# A helical minibinder on the strands of an ACT domain protein

The target, an ACT domain-containing protein from Bacteroidota: MTIHQISIFIENKLGSLNEILNIIKSERLQIIASTVSDTVEYGIYRVITPEPRKACLALKSRGLAVNLTEVFAISLANTIGTAAETISYFTLAGINIEYMYSFYLDNRGILIMRTSDTAKTMEVIAKHKLNCLTEEELLQFN

The starting binder, a miniprotein of 64 residues: SLSPEEEAARAKRNAARVYELAEKNGVPASKITPRLLRFIVDNMAQQPPKAADATVERILRAIK

Co-folded model of the target and the binder:
């Protein structure tokens, strides 16, 4: 039901993200989608990639602090208001969304979501028959 | 393989270890936000103990 996101620690100094991107390039890793979460002290670079376990090992071998993080990938129908409607299912159920981001894949909107309550999130997904992507499905879009 | 209770206990032990290493390295506890702590604790659970300590100390030095 969940997929793995790569979460990479970024030092708060000039050029830190560029260094990470150069390592990703040199390891020939593909980025399907990514986002940065930062504060004044540090950041976290979040990456969706076709082979997350392989990518995590490669990045760790280059000296990066890297996690595999479980997230939900929800495919949205191509209908106006679908993202807002989908998000409301979780918020109305009292689920805290820790972060989210979205991207288009093969003309479908994909919502990446990390929540504080995986079991309740799965219940809401099942109740509303939401379409979750698997890691295998992400490979097919590569 | 770990039950939810065992995972929670490990996370608690790992969090305690982070604060021990912070004190050793002169990093104020206030610099360790809840989000950063969760990242570090998750990282520690994903590698061997010796490698985990080295990574924690590198992160702590970066925010010092």

The site is mostly β-strand. The target's Ile8, Phe9, Tyr42, Ile44 and Ala65 offer nonpolar surface, bordered by its polar Ser37, Arg46, Asn67, Glu98 and Arg114. The binder lays helix 2 across this face, with helix 3 alongside.

Every structure and outcome here is a computed prediction, not a laboratory measurement. Each step makes one or two swaps in the reference, the best design so far, and is judged against it.

## Helix 2 against the strands

Step 1 puts tyrosine in place of the binder's Leu36 and leucine in place of its Arg58. The predicted outcome is a greatly destabilized complex. In the reference, Leu36 rests against target Phe9 and Tyr42, while Arg58, on helix 3, hydrogen-bonds to the backbone of target Gly63. Tyrosine may be too bulky, and leucine's side chain cannot make that bond, but the variant has no reliable placement and the effects cannot be separated.

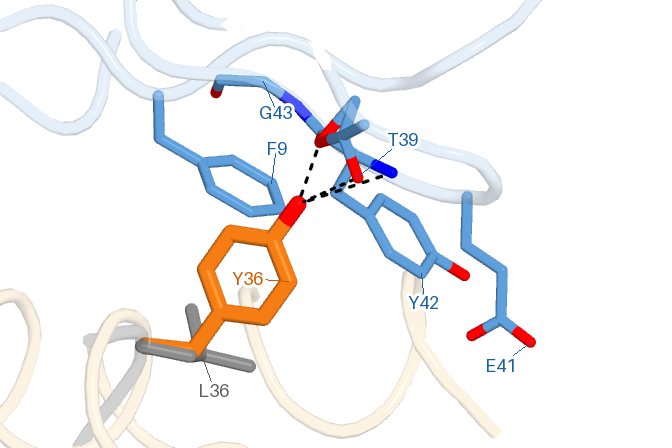
Tyrosine in place of binder Leu36 near target Phe9 and Tyr42, with the old side chain gray, the new one orange and the target's residues blue. Here and below, any dashes link polar atoms that lie close in one sampled model; some don't hold up in repeat predictions, and the text doesn't count them.

Step 2 tries leucine in place of the binder's Phe39, and the variant is predicted to be a far weaker binder. The phenyl ring lies among target Ser7, Ile8, Phe9, Ile44, Ala65 and Asn67. Leucine is also hydrophobic, but smaller and not flat, so it probably cannot span that surface. No convincing binding mode emerges.

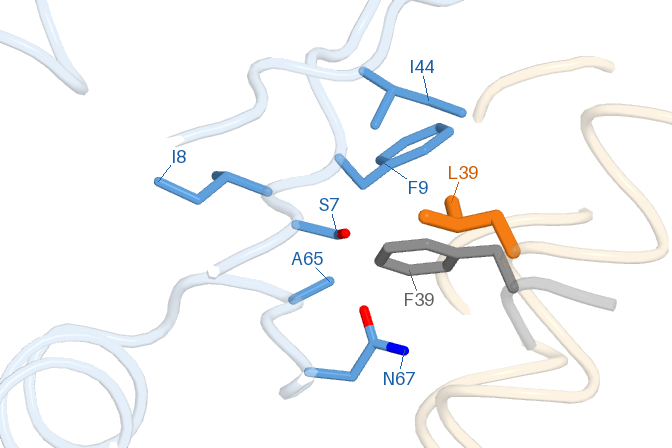
Leucine in place of binder Phe39, with target Phe9, Ile44, Ala65 and Asn67.

In step 3, if the binder takes isoleucine in place of Arg38 and valine in place of Asn43, its complex is expected to form far less readily. Arg38 makes a salt bridge with target Glu98, and Asn43 hydrogen-bonds to target Asn67 and the backbone of target Val66. Neither new side chain can do this work, and β-branching suits helices poorly. The variant's position is uncertain, and either swap could be responsible.

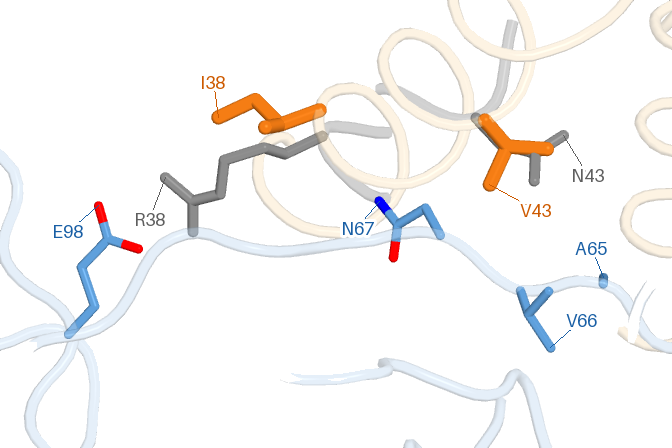
Isoleucine and valine in place of binder Arg38 and Asn43, with target Val66, Asn67 and Glu98.

Bearing methionine in place of Leu36, the binder of step 4 is predicted to bind less strongly. Methionine keeps the packing against target Phe9 and Tyr42 and the backbone hydrogen bond to Tyr42, so the local contacts do not explain the decline. Farther off, binder Gln46 loses a backbone bond to target Lys60, and binder Arg35 no longer lies close to target Arg46. The starting design remains the reference.

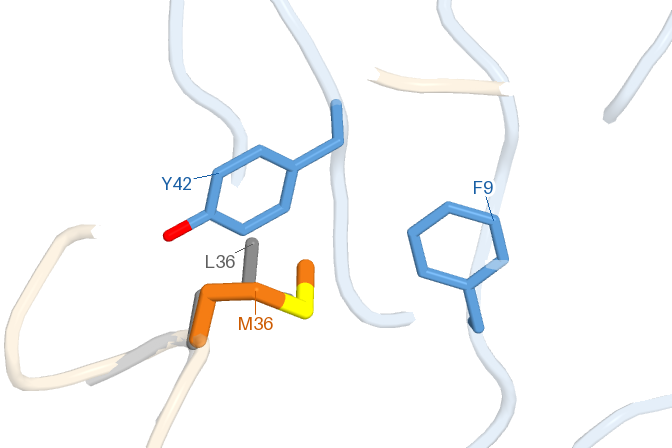
Methionine in place of binder Leu36, with target Phe9 and Tyr42.

## The polar rim

Step 5 puts glutamine in place of the binder's Arg35, which is computed to stabilize the complex. The arginine hydrogen-bonds to target Ser37 and leans on target Ile44, but brings its positive charge close to target Arg46. Glutamine keeps both useful contacts and adds hydrogen bonds to target Tyr42 and Arg46. The likely gain is that a neutral amide turns a repulsive neighbor into a partner. Binder Arg38 also settles against target Arg114, while binder Gln46 loses its bond to target Lys60. This variant becomes the reference.

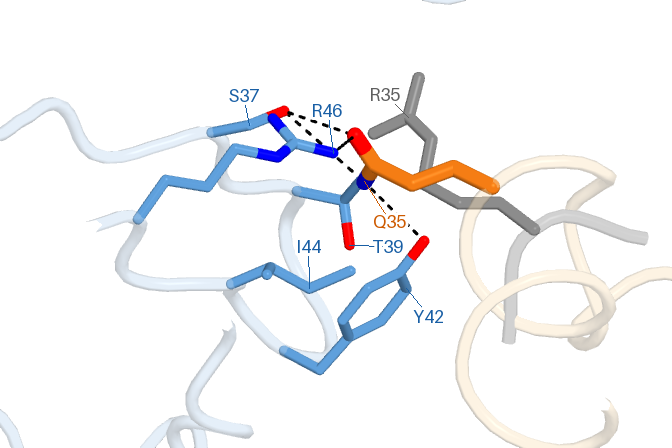
Glutamine in place of binder Arg35, with target Ser37, Tyr42, Ile44 and Arg46.

Step 6 combines proline in place of the binder's Thr33 with glutamine in place of its Asn43, giving a much weaker predicted binder. Thr33, in the loop before helix 2, hydrogen-bonds to target Tyr42, whereas proline only rests against it. Gln43 keeps the bonds to target Val66 and Asn67 and adds contact with the latter. Binder Gln35 and Ile63, however, slip off target Ile44 and Tyr42 respectively. The loop is a plausible culprit, though neither swap is tested alone.

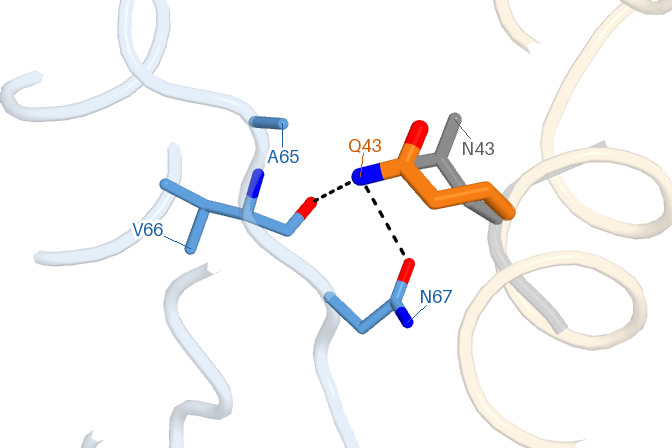
Glutamine in place of binder Asn43, with target Ala65, Val66 and Asn67.

In step 7, with serine in place of the binder's Thr33 and isoleucine in place of its Arg38, the complex is expected to form less readily. Serine preserves the hydrogen bond to target Tyr42. Isoleucine only grazes target Glu98 and Arg114, so the salt bridge is gone, and binder Gln35 loses its bond to target Tyr42.

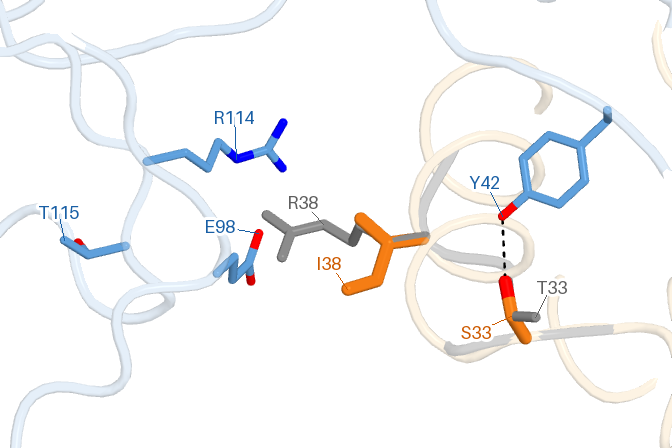
Serine and isoleucine in place of binder Thr33 and Arg38, with target Tyr42, Glu98 and Arg114.

Carrying only isoleucine in place of Arg38, the binder of step 8 is predicted to bind much less strongly. Isoleucine touches target Glu98 without compensating its charge, and binder Gln35 again lets go of target Tyr42. Pairing with Glu98 apparently outweighs the cost of an arginine lying near target Arg114. The contacts do not explain why the decline is milder with Ser33 in the binder.

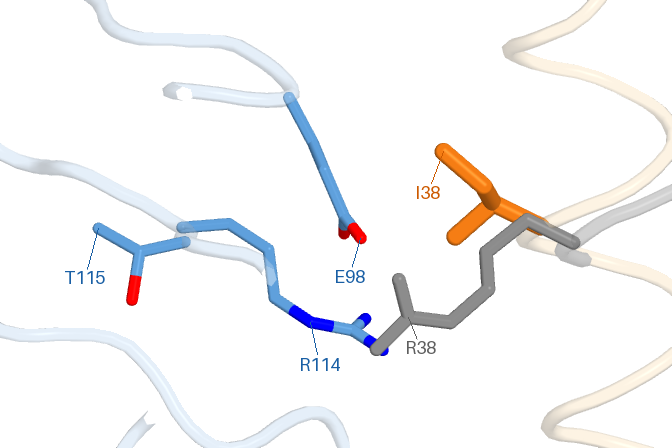
Isoleucine in place of binder Arg38, with target Glu98, Arg114 and Thr115.

Step 9 puts isoleucine in place of the binder's Asp42 and tyrosine in place of its Arg58, and the modelled complex is greatly destabilized. Asp42 forms a salt bridge with target Arg114, whereas Arg58 now just brushes the target around Gly63. Losing the bridge is the more obvious explanation, but the swaps come together and the variant cannot be placed with confidence.

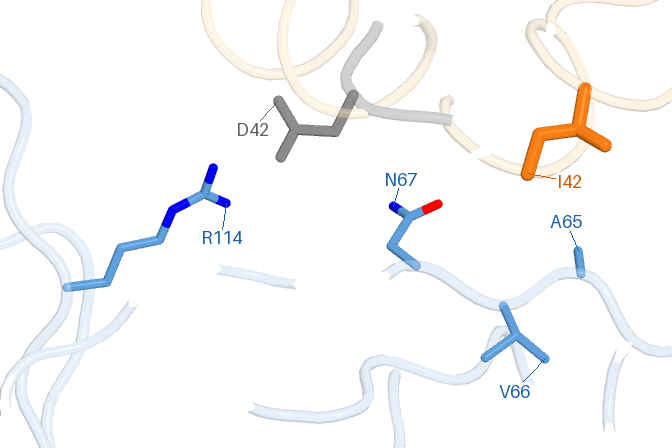
Isoleucine in place of binder Asp42, overlaid on the reference's pose, with target Val66, Asn67 and Arg114.

## The surface around target Phe9

The step 10 variant, with arginine in place of the binder's Leu36, is predicted to be a far weaker binder. Leucine fits against the rings of target Phe9 and Tyr42, and a long, charged side chain would probably be costly to bury there. No dependable arrangement emerges to check that reading.

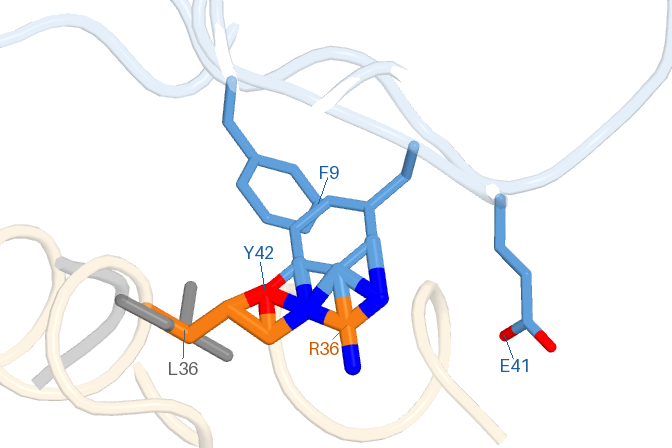
Arginine in place of binder Leu36, with target Phe9, Glu41 and Tyr42.

In step 11, if the binder takes methionine in place of Phe39, its complex is expected to form much less readily. Methionine still reaches target Ser7, Ile8, Phe9 and Ile44, but gives up Ala65 and Asn67. Binder Asn43 also trades its hydrogen bond to target Asn67 for simple packing. As with leucine, hydrophobicity alone seems no substitute for the ring's breadth.

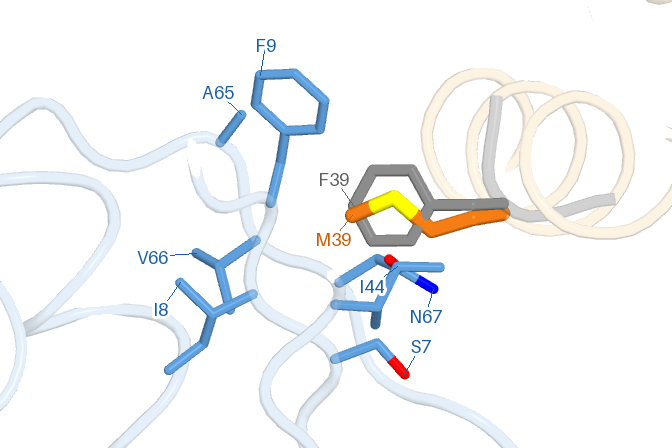
Methionine in place of binder Phe39, with target Phe9, Ile44, Ala65 and Asn67.

## The edge at target Glu98 and Leu68

Bearing leucine in place of Arg38 and valine in place of Gln46, the binder of step 12 is predicted to bind less strongly. Leucine lies against target Glu98 and Arg114 but cannot form a salt bridge. Gln46 rests on target Asn67 and hydrogen-bonds to the backbone of target Leu68, while the shorter valine makes no lasting contact. Binder Gln35 also loses its hold on target Ser37, Tyr42 and Ile44. Either swap may contribute.

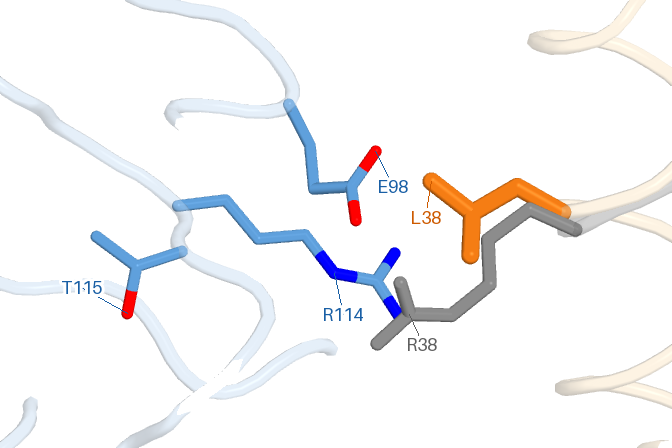
Leucine in place of binder Arg38, with target Glu98, Arg114 and Thr115.

Step 13 puts glutamate in place of the binder's Arg38 and leucine in place of its Gln46, with a sharply destabilized complex as the predicted outcome. Glutamate pairs with target Arg114 but faces the like charge of target Glu98, and binder Asp42 loses its own bridge to Arg114. The reversal thus seems to replace a bridge rather than add one. Leu46, which may share the blame, only skims the target and lacks the bond to target Leu68.

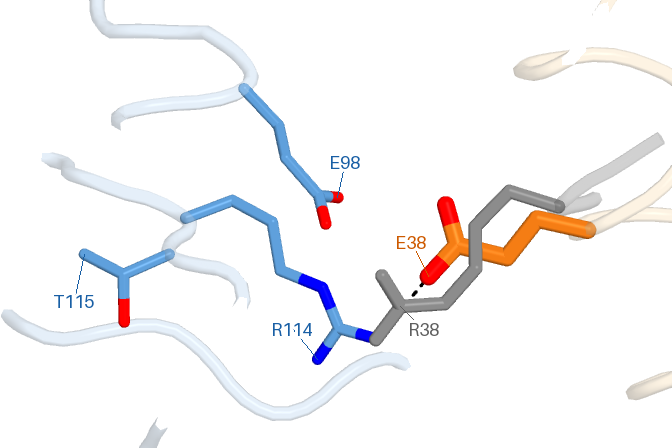
Glutamate in place of binder Arg38, with target Glu98, Arg114 and Thr115.

## Helices 2 and 3 over the aromatic patch

The step 14 variant, with leucine in place of the binder's Ile40 and valine in place of its Ile63, is predicted to be a stronger binder. Neither residue at position 40 holds steadily to the target, so any effect there is presumably indirect. Val63 keeps isoleucine's contacts with target Glu41 and Tyr42 and adds target Phe9, perhaps because a smaller side chain lets helix 3 sit closer. Binder Asn43 loses its bond to target Val66. The gain belongs to the pair, and both swaps join Gln35 in the reference.

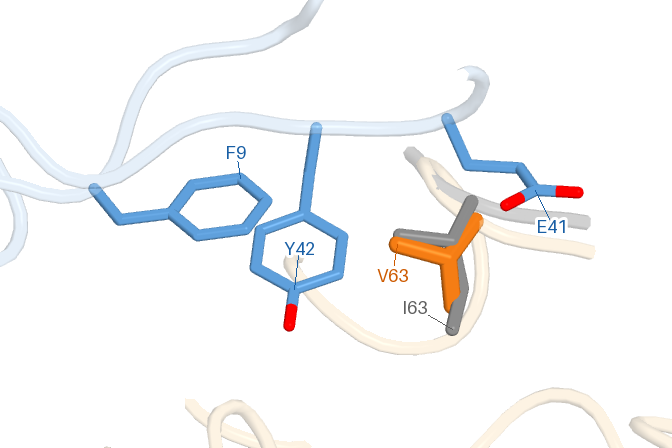
Valine in place of binder Ile63, with target Phe9, Glu41 and Tyr42.

In step 15, with methionine in place of the binder's Leu36 and tyrosine in place of its Phe39, the complex is expected to form far less readily. Tyrosine gains hydrogen bonds to the backbone of target Ser7, Phe9 and Ala65, but stops packing on target Ile8 and Ala65. Binder Met36 and Val63 both lose touch with target Phe9. The new bonds may not repay the disturbed packing, although methionine was already unfavorable alone, so tyrosine's share is uncertain.

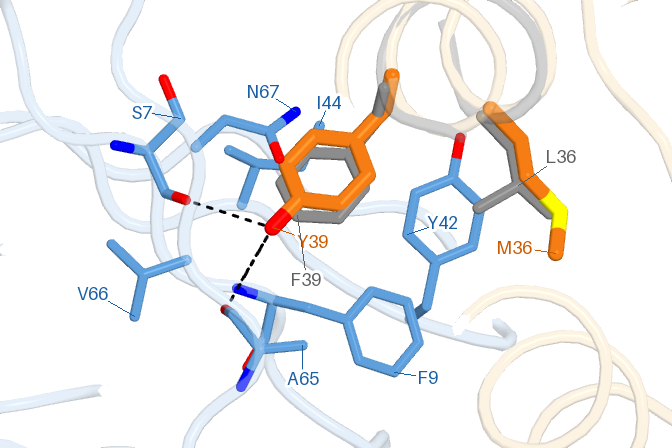
Methionine and tyrosine in place of binder Leu36 and Phe39, with target Ser7, Phe9, Tyr42 and Ala65.

Carrying asparagine in place of Phe39 and histidine in place of Gln46, the binder of step 16 is predicted to bind much less strongly. A small amide probably leaves the ring's nonpolar seat unfilled, and histidine may not reproduce glutamine's bond to target Leu68. With no trustworthy placement, both explanations are tentative.

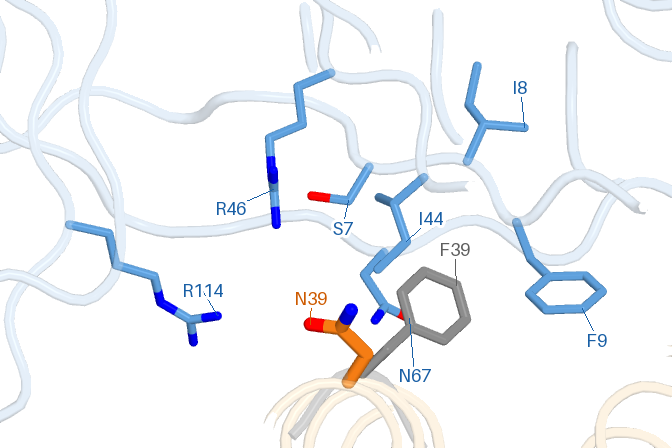
Asparagine in place of binder Phe39, overlaid on the reference's pose, with target Phe9, Ile44 and Asn67.

## What the target wants

The best design is that of step 14, carrying Gln35, Leu40 and Val63. Its interface is confidently modelled, and it is predicted to bind far better than the start.

Its sequence: SLSPEEEAARAKRNAARVYELAEKNGVPASKITPQLLRFLVDNMAQQPPKAADATVERILRAVK

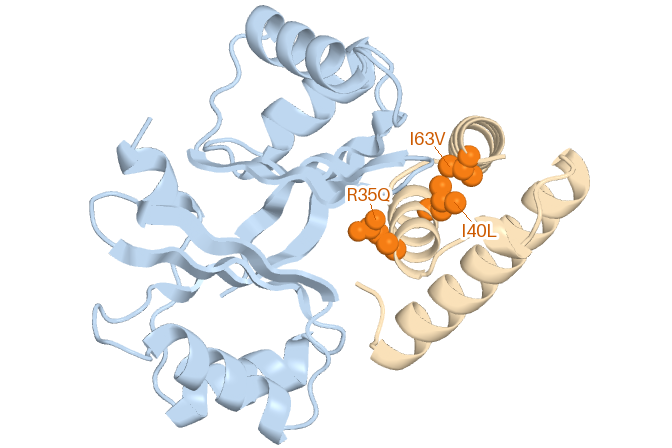
The whole final complex, with the target pale blue, the binder pale orange and the side chains that differ from the start as orange spheres.

The predictions favor a closely fitted hydrophobic center. The binder's Phe39 spans the strands from target Phe9 to Asn67, its Leu36 meets target Phe9 and Tyr42, and its Ile59, Ala62 and Val63 gather around target Phe9. Val63 is favored in company with Leu40.

Around that center, they favor matched polar side chains: a neutral amide at binder position 35 beside target Arg46, arginine at 38 for target Glu98, and aspartate at 42 for target Arg114. The binder's Thr33, Asn43 and Gln46 supply hydrogen bonds to target Tyr42, Asn67 and Leu68, though these positions, like 42, were changed only in paired swaps.

They argue against positive charge facing target Arg46, a longer or charged side chain at binder position 36, loss of the phenyl ring at 39, and hydrophobic replacements for the rim's salt bridges and hydrogen bonds.